The target is a ParB/Sulfiredoxin domain-containing protein from an Anaerolineales bacterium.

Target sequence: MRFASKIRPIGRIPPLWQHIRSILGSRTSHLPNLAEVTADCIILGHTYAGRQTISLNQIRGSTTQARSRDFDANFRPLTRHNIDRWQHIAAAYRRGKRLSPVTLIEVNGVYFVEDGHHRISVAKAENWSDIEAEVTVLQMTRALPWK

Starting nanobody binder, numbered sequentially along its chain: EVQLVESGGGLVQAGDSLRLSCTASGRTGLVMSMAWFRQAPGKEREFVSVISKGGIREDYADSVRGRFSISADSAKNTVYLQMNSLKPEDTAVYYCAVSNDLFPDNYGSPGSYQHWGQGTQVTVSS

Modelled complex:
Amino acid sequence: MRFASKIRPIGRIPPLWQHIRSILGSRTSHLPNLAEVTADCIILGHTYAGRQTISLNQIRGSTTQARSRDFDANFRPLTRHNIDRWQHIAAAYRRGKRLSPVTLIEVNGVYFVEDGHHRISVAKAENWSDIEAEVTVLQMTRALPWK
Amino acid sequence: EVQLVESGGGLVQAGDSLRLSCTASGRTGLVMSMAWFRQAPGKEREFVSVISKGGIREDYADSVRGRFSISADSAKNTVYLQMNSLKPEDTAVYYCAVSNDLFPDNYGSPGSYQHWGQGTQVTVSS
């Protein structure tokens, strides 16, 4: 389990979860994007984990660039079009409508939204603690520094 | 920034198999999915197949489903298209393309892809 893309002096490469948390700790006006967060990583495999109840606090970004620009880091919509879509989802939930689970990609306990950004945005605004999701786990490690 | 090199095209007979490969180089850390498109003379470029990084998801155009298989070697930044039971209507220039999205919402559209290769010719004779 070795990774990194550049020659490094003697020392250790931080664990993947520390790398991801460092990137997510940066202030941004938009949702973090999976490609940017994992640019220094290589994918080892994936596992479909099925339907799970996921804490909204662990859902931190998006798998697509368009959606990363549509929301702020707290999943608040940033454009009129997305605010209108948000209001429709909120109305559906208030009527008791069952909406499908969101879909998430997990990397080391951090979740990125594949589908369901507006559902998550509404759930956060309504002060839910968690949401139903279909989860795929992406196994990754950091690239070696000299490649 | 990202360079794509396709290889494996050629002239084959109907019913034959052919394997295309596409290798990404340069600033590949943002490449999250790779796709094949094809363009026959006088026609628009059409979607063939897509695979997300790590092989999480894949899909195929209906015209090739069951005959073509996409796969990836993530260690080599290389994607393969195995084309079996080739037909004259598969004759086209085949293009490799990449996206920064793990699985683009509109993955059948060329507009979803940021970088393209130069293409490789596949010709299937009757």

Every structure and binding outcome here comes from prediction, not measurement.

Do the binder mutations G29S and M32Q help predicted binding, hurt it, or leave it alone? They hurt badly, and the starting design remains the parent, meaning the best design so far. Its Met32 rests against target Leu34 and Ala35, while Gly29 grazes target Ala35 and Ala39. The variant cannot be placed reliably. Polar glutamine may suit that nonpolar patch poorly, but either mutation could be responsible.

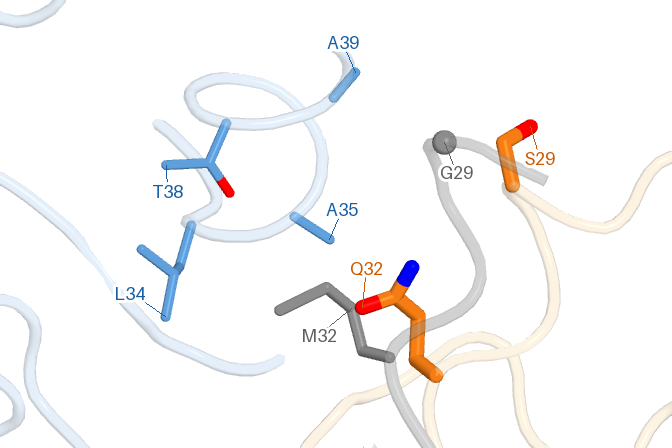
M32Q and G29S are shown with target Leu34, Ala35, Thr38 and Ala39, with old side chains gray, new ones orange and target residues blue. The close-ups each come from a single predicted structure, whose polar contacts are dashed; the text follows the consensus of the predictions, so the two can differ.

Is predicted binding worse or better with G55S and L102V? Far worse, with no dependable pose. The parent's Leu102 sits against target Thr63 and Ile105 and shares a backbone hydrogen bond with Thr63, while its Gly55 just brushes target His46. The shorter valine may fail to fill leucine's place.

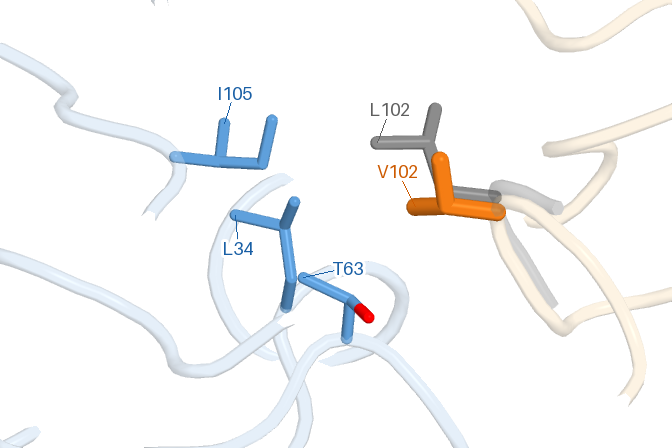
L102V is shown with target Leu34, Thr63 and Ile105.

Can you tell whether G29D, G55P and L102Y make a weaker predicted binder? Yes, much weaker, and its position on the target is uncertain. Tyrosine may be too bulky beside target Thr63 and Ile105, although replacing two glycines, one with rigid proline, could also distort the binder's loops.

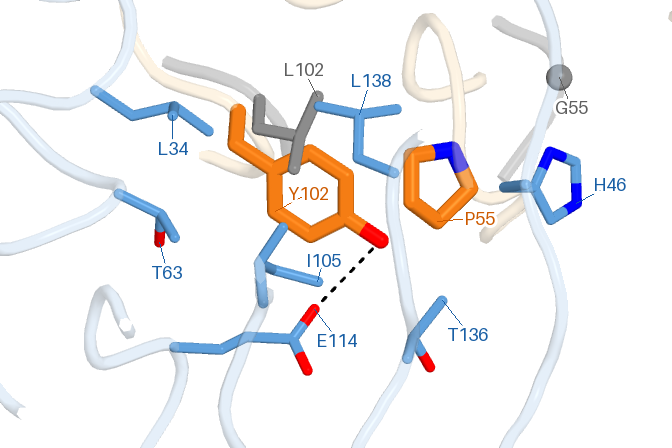
L102Y and G55P appear with target His46, Thr63 and Ile105.

How would you rate L30M with D105E: helpful, harmful or neutral? Helpful to predicted binding, and both mutations enter the parent. Binder Met30 keeps leucine's contacts with target Ala35 and Glu36. Binder Asp105 only skims target Thr64, whereas the longer Glu105 lies against target Arg67 and forms a salt bridge with it. That charge pair is a plausible source of the gain, though it is not tested alone.

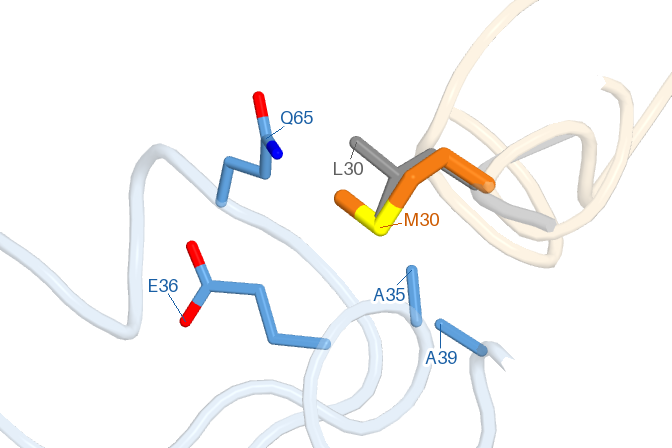
L30M is shown with target Ala35, Glu36, Ala39 and Gln65.

Does modelled binding get worse or better with K53F, N100Y and N106G? Better, and all three carry forward. Binder Phe53 keeps lysine's contact with target Ile43, which binder Met32 now also reaches. Binder Tyr100 meets target Gln65 as asparagine does, and binder position 106 has no lasting contact either way. An uncharged ring probably suits hydrophobic Ile43, but the gain belongs to the set.

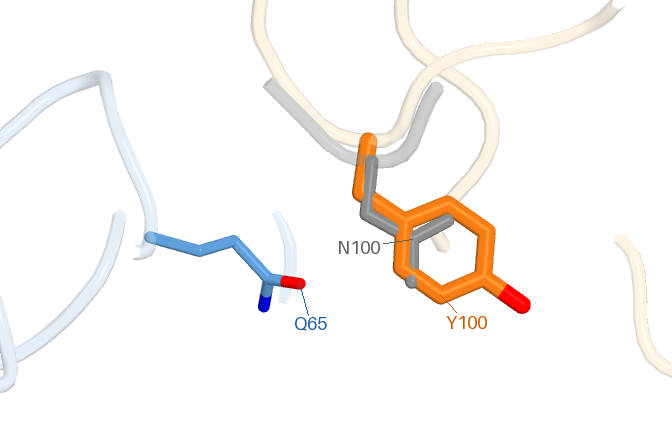
N100Y is shown with target Gln65.

Would you expect F53I and G55L to weaken binding? Yes, it is predicted to be weaker, so the parent stays. Binder Ile53 still meets target Ile43, and binder Leu55, like glycine, hardly reaches target His46. These similar contacts do not explain the loss.

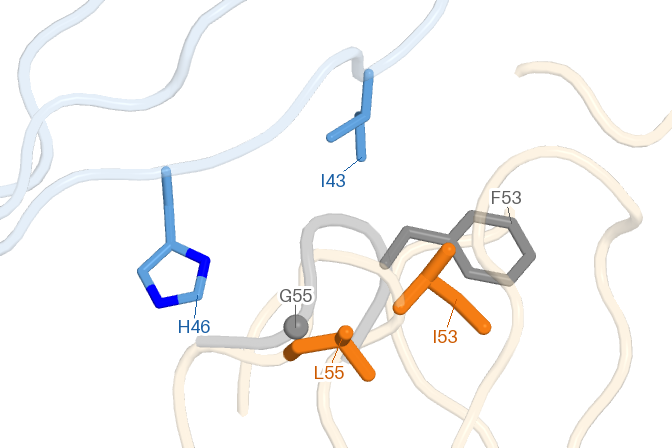
F53I and G55L appear with target Ile43 and His46.

Do F53L and G54H help, hurt or make no difference? They hurt predicted binding and are dropped. Binder His54 preserves the backbone hydrogen bond to target His46 and adds contact with target Leu138. However, binder Leu53 only grazes target Ile43, and binder Met32 loses its contact there, suggesting that covering Ile43 matters more than reaching Leu138.

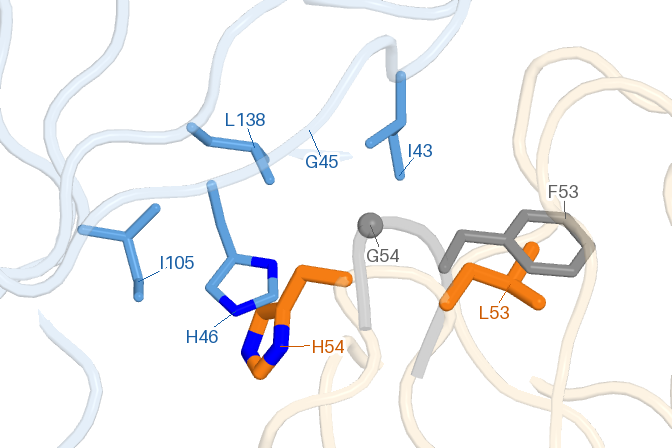
G54H and F53L appear with target Ile43, His46 and Leu138.

Is computed binding worse or better with G29P and R57N? Far worse, and neither is kept. Binder Pro29 settles against target Ala35 and Glu36. Binder Met30 trades target Glu36 for Thr38, Cys41 and a backbone hydrogen bond with Ala35. Meanwhile, the salt bridge from binder Arg57 to target Glu114 disappears, and binder Ile56 leaves target Thr136. The new contacts apparently cannot offset these losses.

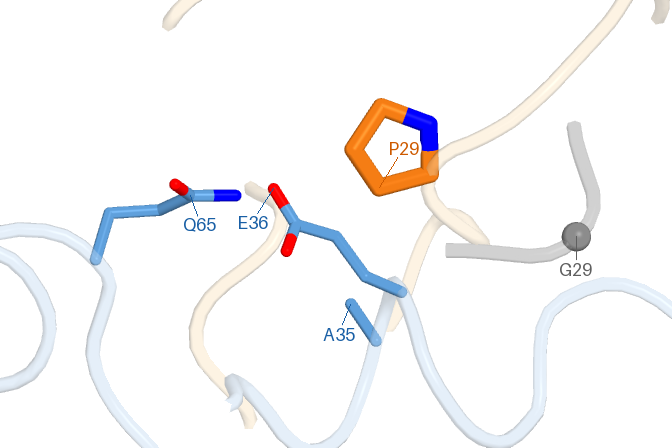
G29P appears with target Ala35, Glu36 and Gln65, with the old binder laid onto the new pose.

Might D101E, L102D and F103L make this a weaker binder? Yes, far weaker in the prediction, with no trustworthy pose. The parent's Asp101 touches target Thr64 and hydrogen-bonds to the backbone of target Gln65, its Leu102 rests on target Ile105, and its Phe103 skims target Glu114. A charge beside Ile105 is probably costly, and the longer glutamate may misplace the hydrogen bond.

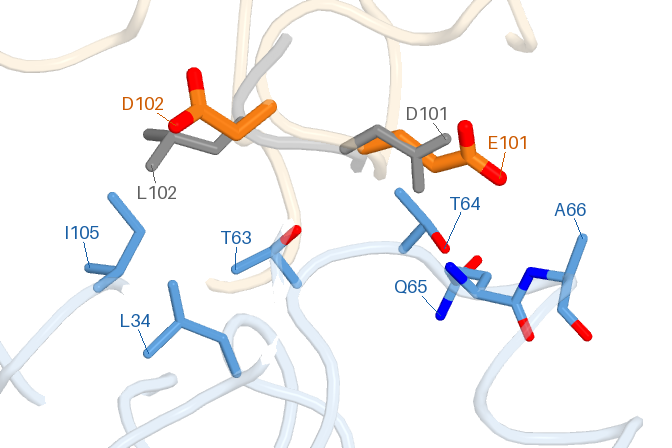
L102D and D101E, overlaid on the parent's pose, appear with target Thr64, Gln65 and Ile105.

Would you rate I56Y with S109R as helpful, harmful or neutral? Helpful by prediction, and this variant becomes the parent. Binder Ile56 contacts target His46, Thr136 and Leu138, whereas Tyr56 contacts target Ile105, Glu114 and Thr136. A ring with a polar tip plausibly suits this mixed surface. Binder position 109 makes no steady contact before or after, though an indirect contribution remains possible.

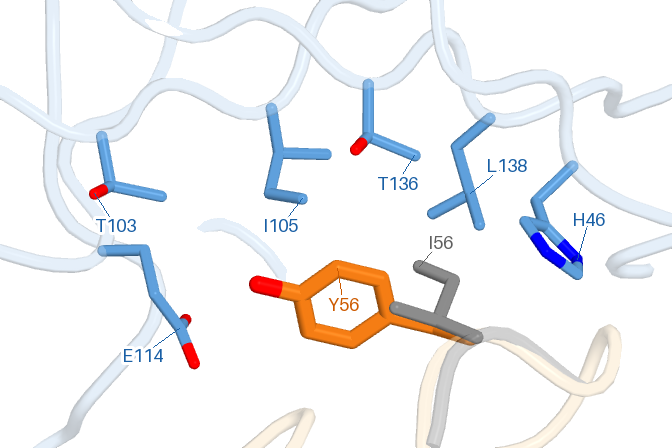
I56Y is shown with target His46, Ile105, Glu114, Thr136 and Leu138.

Is predicted binding worse or better after G29E, G55M and L102I? Far worse, and no reliable placement emerges. Isoleucine is hydrophobic like leucine, but its branching may fit target Ile105 less well. Alternatively, the binder's loops may need these glycines, slight as their target contacts are.

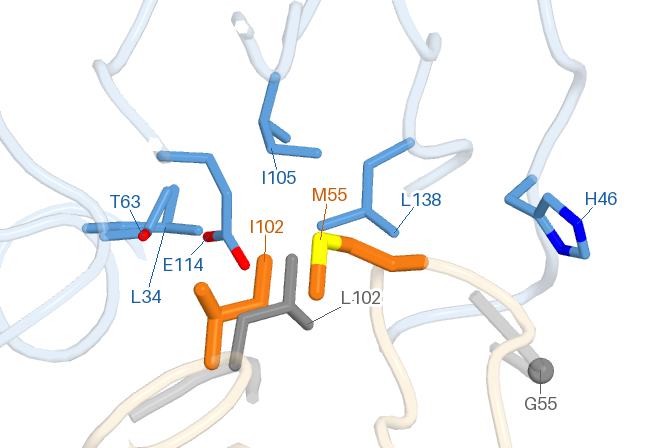
L102I and G55M, overlaid on the parent's pose, appear with target His46, Thr63 and Ile105.

Can you say whether F53L, G55Q and F103M weaken the binder? Yes, predicted binding falls sharply, and the pose is uncertain. The parent's Phe53 covers target Ile43, while its Gly55 and Phe103 merely brush target His46 and Glu114, respectively. Poorer coverage of Ile43 would agree with the earlier F53L trial, but the causes cannot be separated.

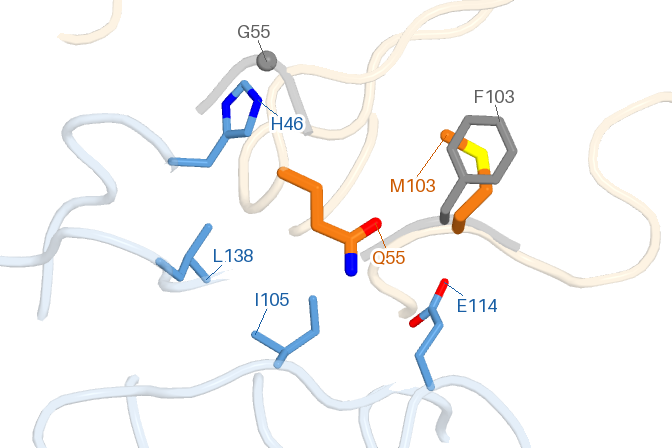
G55Q and F103M, overlaid on the parent's pose, appear with target His46, Ile105, Glu114 and Leu138.

Do F53A, G54P and D101L help, hurt or change nothing? They hurt predicted binding severely, leaving no credible pose. Alanine removes the ring that covers target Ile43, proline constrains the backbone that bonds to target His46, and leucine's side chain cannot hydrogen-bond to target Gln65. Any of these could contribute.

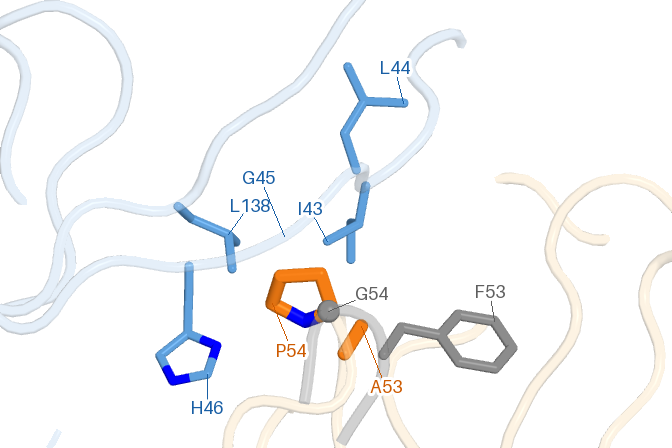
G54P and F53A, overlaid on the parent's pose, appear with target Ile43, Gly45 and His46.

Is modelled binding worse or better with M30R and G54P? Far worse, so the parent stands. Binder Arg30 keeps methionine's contacts and adds a salt bridge to target Glu36, and binder Tyr56 gains a hydrogen bond to target Glu114. Binder Pro54 touches target Ile43, Gly45, His46 and Leu138, but the backbone hydrogen bond to His46 is gone. Proline has no backbone NH to donate, and the lost bond may outweigh the additions.

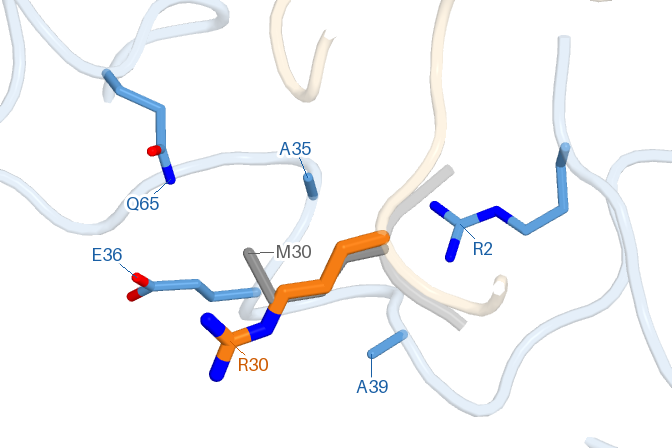
M30R is shown with target Arg2, Ala35, Glu36, Ala39 and Gln65.

Would F53Y, R57Y and D101N give a weaker binder? Yes, a far weaker one by prediction, without a settled pose. Binder Tyr53 adds a hydroxyl to the ring that covers target Ile43, and binder Asn101 removes a charge beside target Thr64 and Gln65. The parent's Arg57 now only grazes target Glu114. These contacts single out no cause.

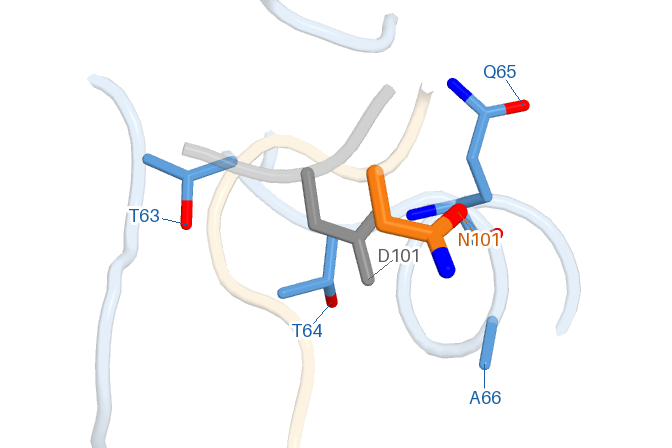
D101N, overlaid on the parent's pose, appears with target Thr63, Thr64, Gln65 and Ala66.

How do F53L, Y56E and F103M rate: helpful, harmful or neutral? Very harmful to predicted binding, and the variant finds no convincing position. The parent's Tyr56 lies against target Ile105, Glu114 and Thr136, so glutamate there would give up the ring's contacts and might repel Glu114. The accompanying mutations, near target Ile43 and Glu114, also occur in an earlier large loss and may contribute.

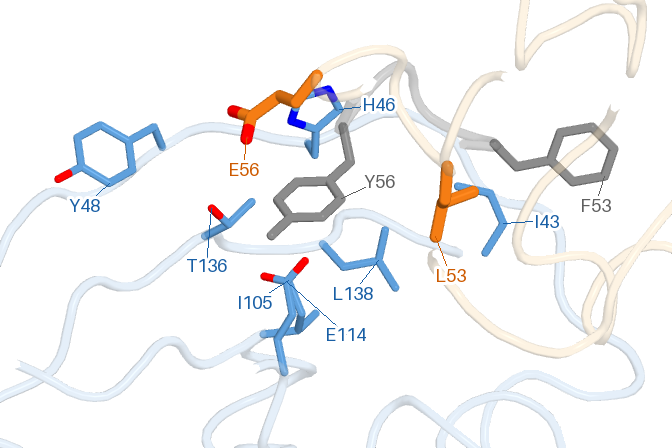
Y56E and F53L appear with target Ile43, Ile105, Glu114 and Thr136.

Is computed binding worse or better with Y56F and R57H? Far worse, and neither is kept. Binder Phe56 retains target Ile105 and Thr136 but exchanges target Glu114 for His46, and binder His57 makes no lasting contact. Neither position now engages Glu114, suggesting that the hydroxyl, the nearby positive charge or both matter.

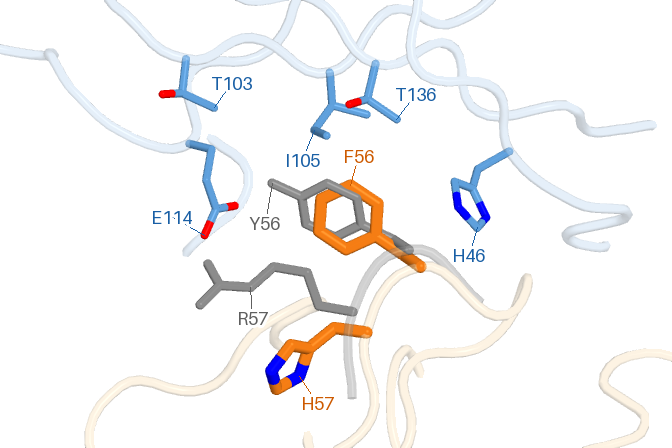
Y56F and R57H appear with target His46, Ile105, Glu114 and Thr136.

The best design overall carries L30M, K53F, I56Y, N100Y, D105E, N106G and S109R. It is predicted to bind far better than the starting nanobody, and its interface is modelled with confidence.

Final sequence: EVQLVESGGGLVQAGDSLRLSCTASGRTGMVMSMAWFRQAPGKEREFVSVISFGGYREDYADSVRGRFSISADSAKNTVYLQMNSLKPEDTAVYYCAVSYDLFPEGYGRPGSYQHWGQGTQVTVSS

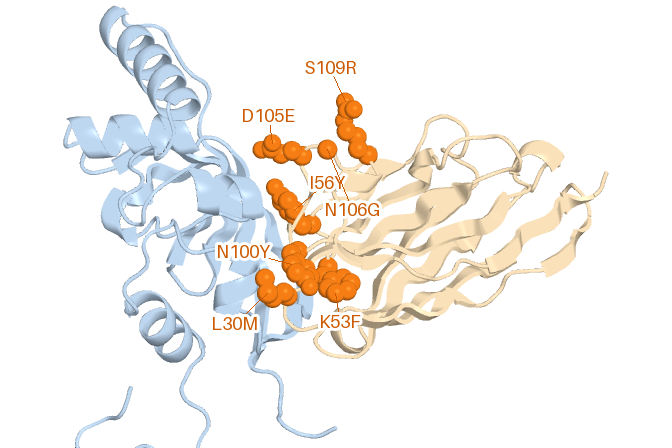
The whole final complex is shown with the target pale blue, the binder pale orange and the side chains that differ from the start as orange spheres.

The predictions favor a binder that covers this target's hydrophobic patches with well-fitted nonpolar side chains. In CDR1, binder Met30 lies against target Ala35 and Glu36, and binder Met32 against target Leu34, Ala35 and Ile43. In CDR2, they favor phenylalanine at 53 over target Ile43, glycine at 54 with its backbone bond to target His46, and tyrosine at 56 across target Ile105, Glu114 and Thr136, with binder Arg57 kept nearby. The binder's framework Ser74 also touches target Ile43 and hydrogen-bonds to its backbone.

In CDR3, the favored arrangement has binder Tyr100 against target Gln65, the short acidic Asp101 bonded to that residue's backbone, and binder Leu102 on target Ile105. The salt bridge from binder Glu105 to target Arg67 accompanies one gain but is not among the final contacts.

The predictions argue against proline at binder position 54, against losing contact with target Glu114, and against replacing binder Phe53, Asp101 or Leu102, even with similar residues. Every variant that replaces binder Gly29 or Gly55 also fares worse, although those glycines hardly touch the target. Because the mutations always come in groups, each of these preferences is an inference.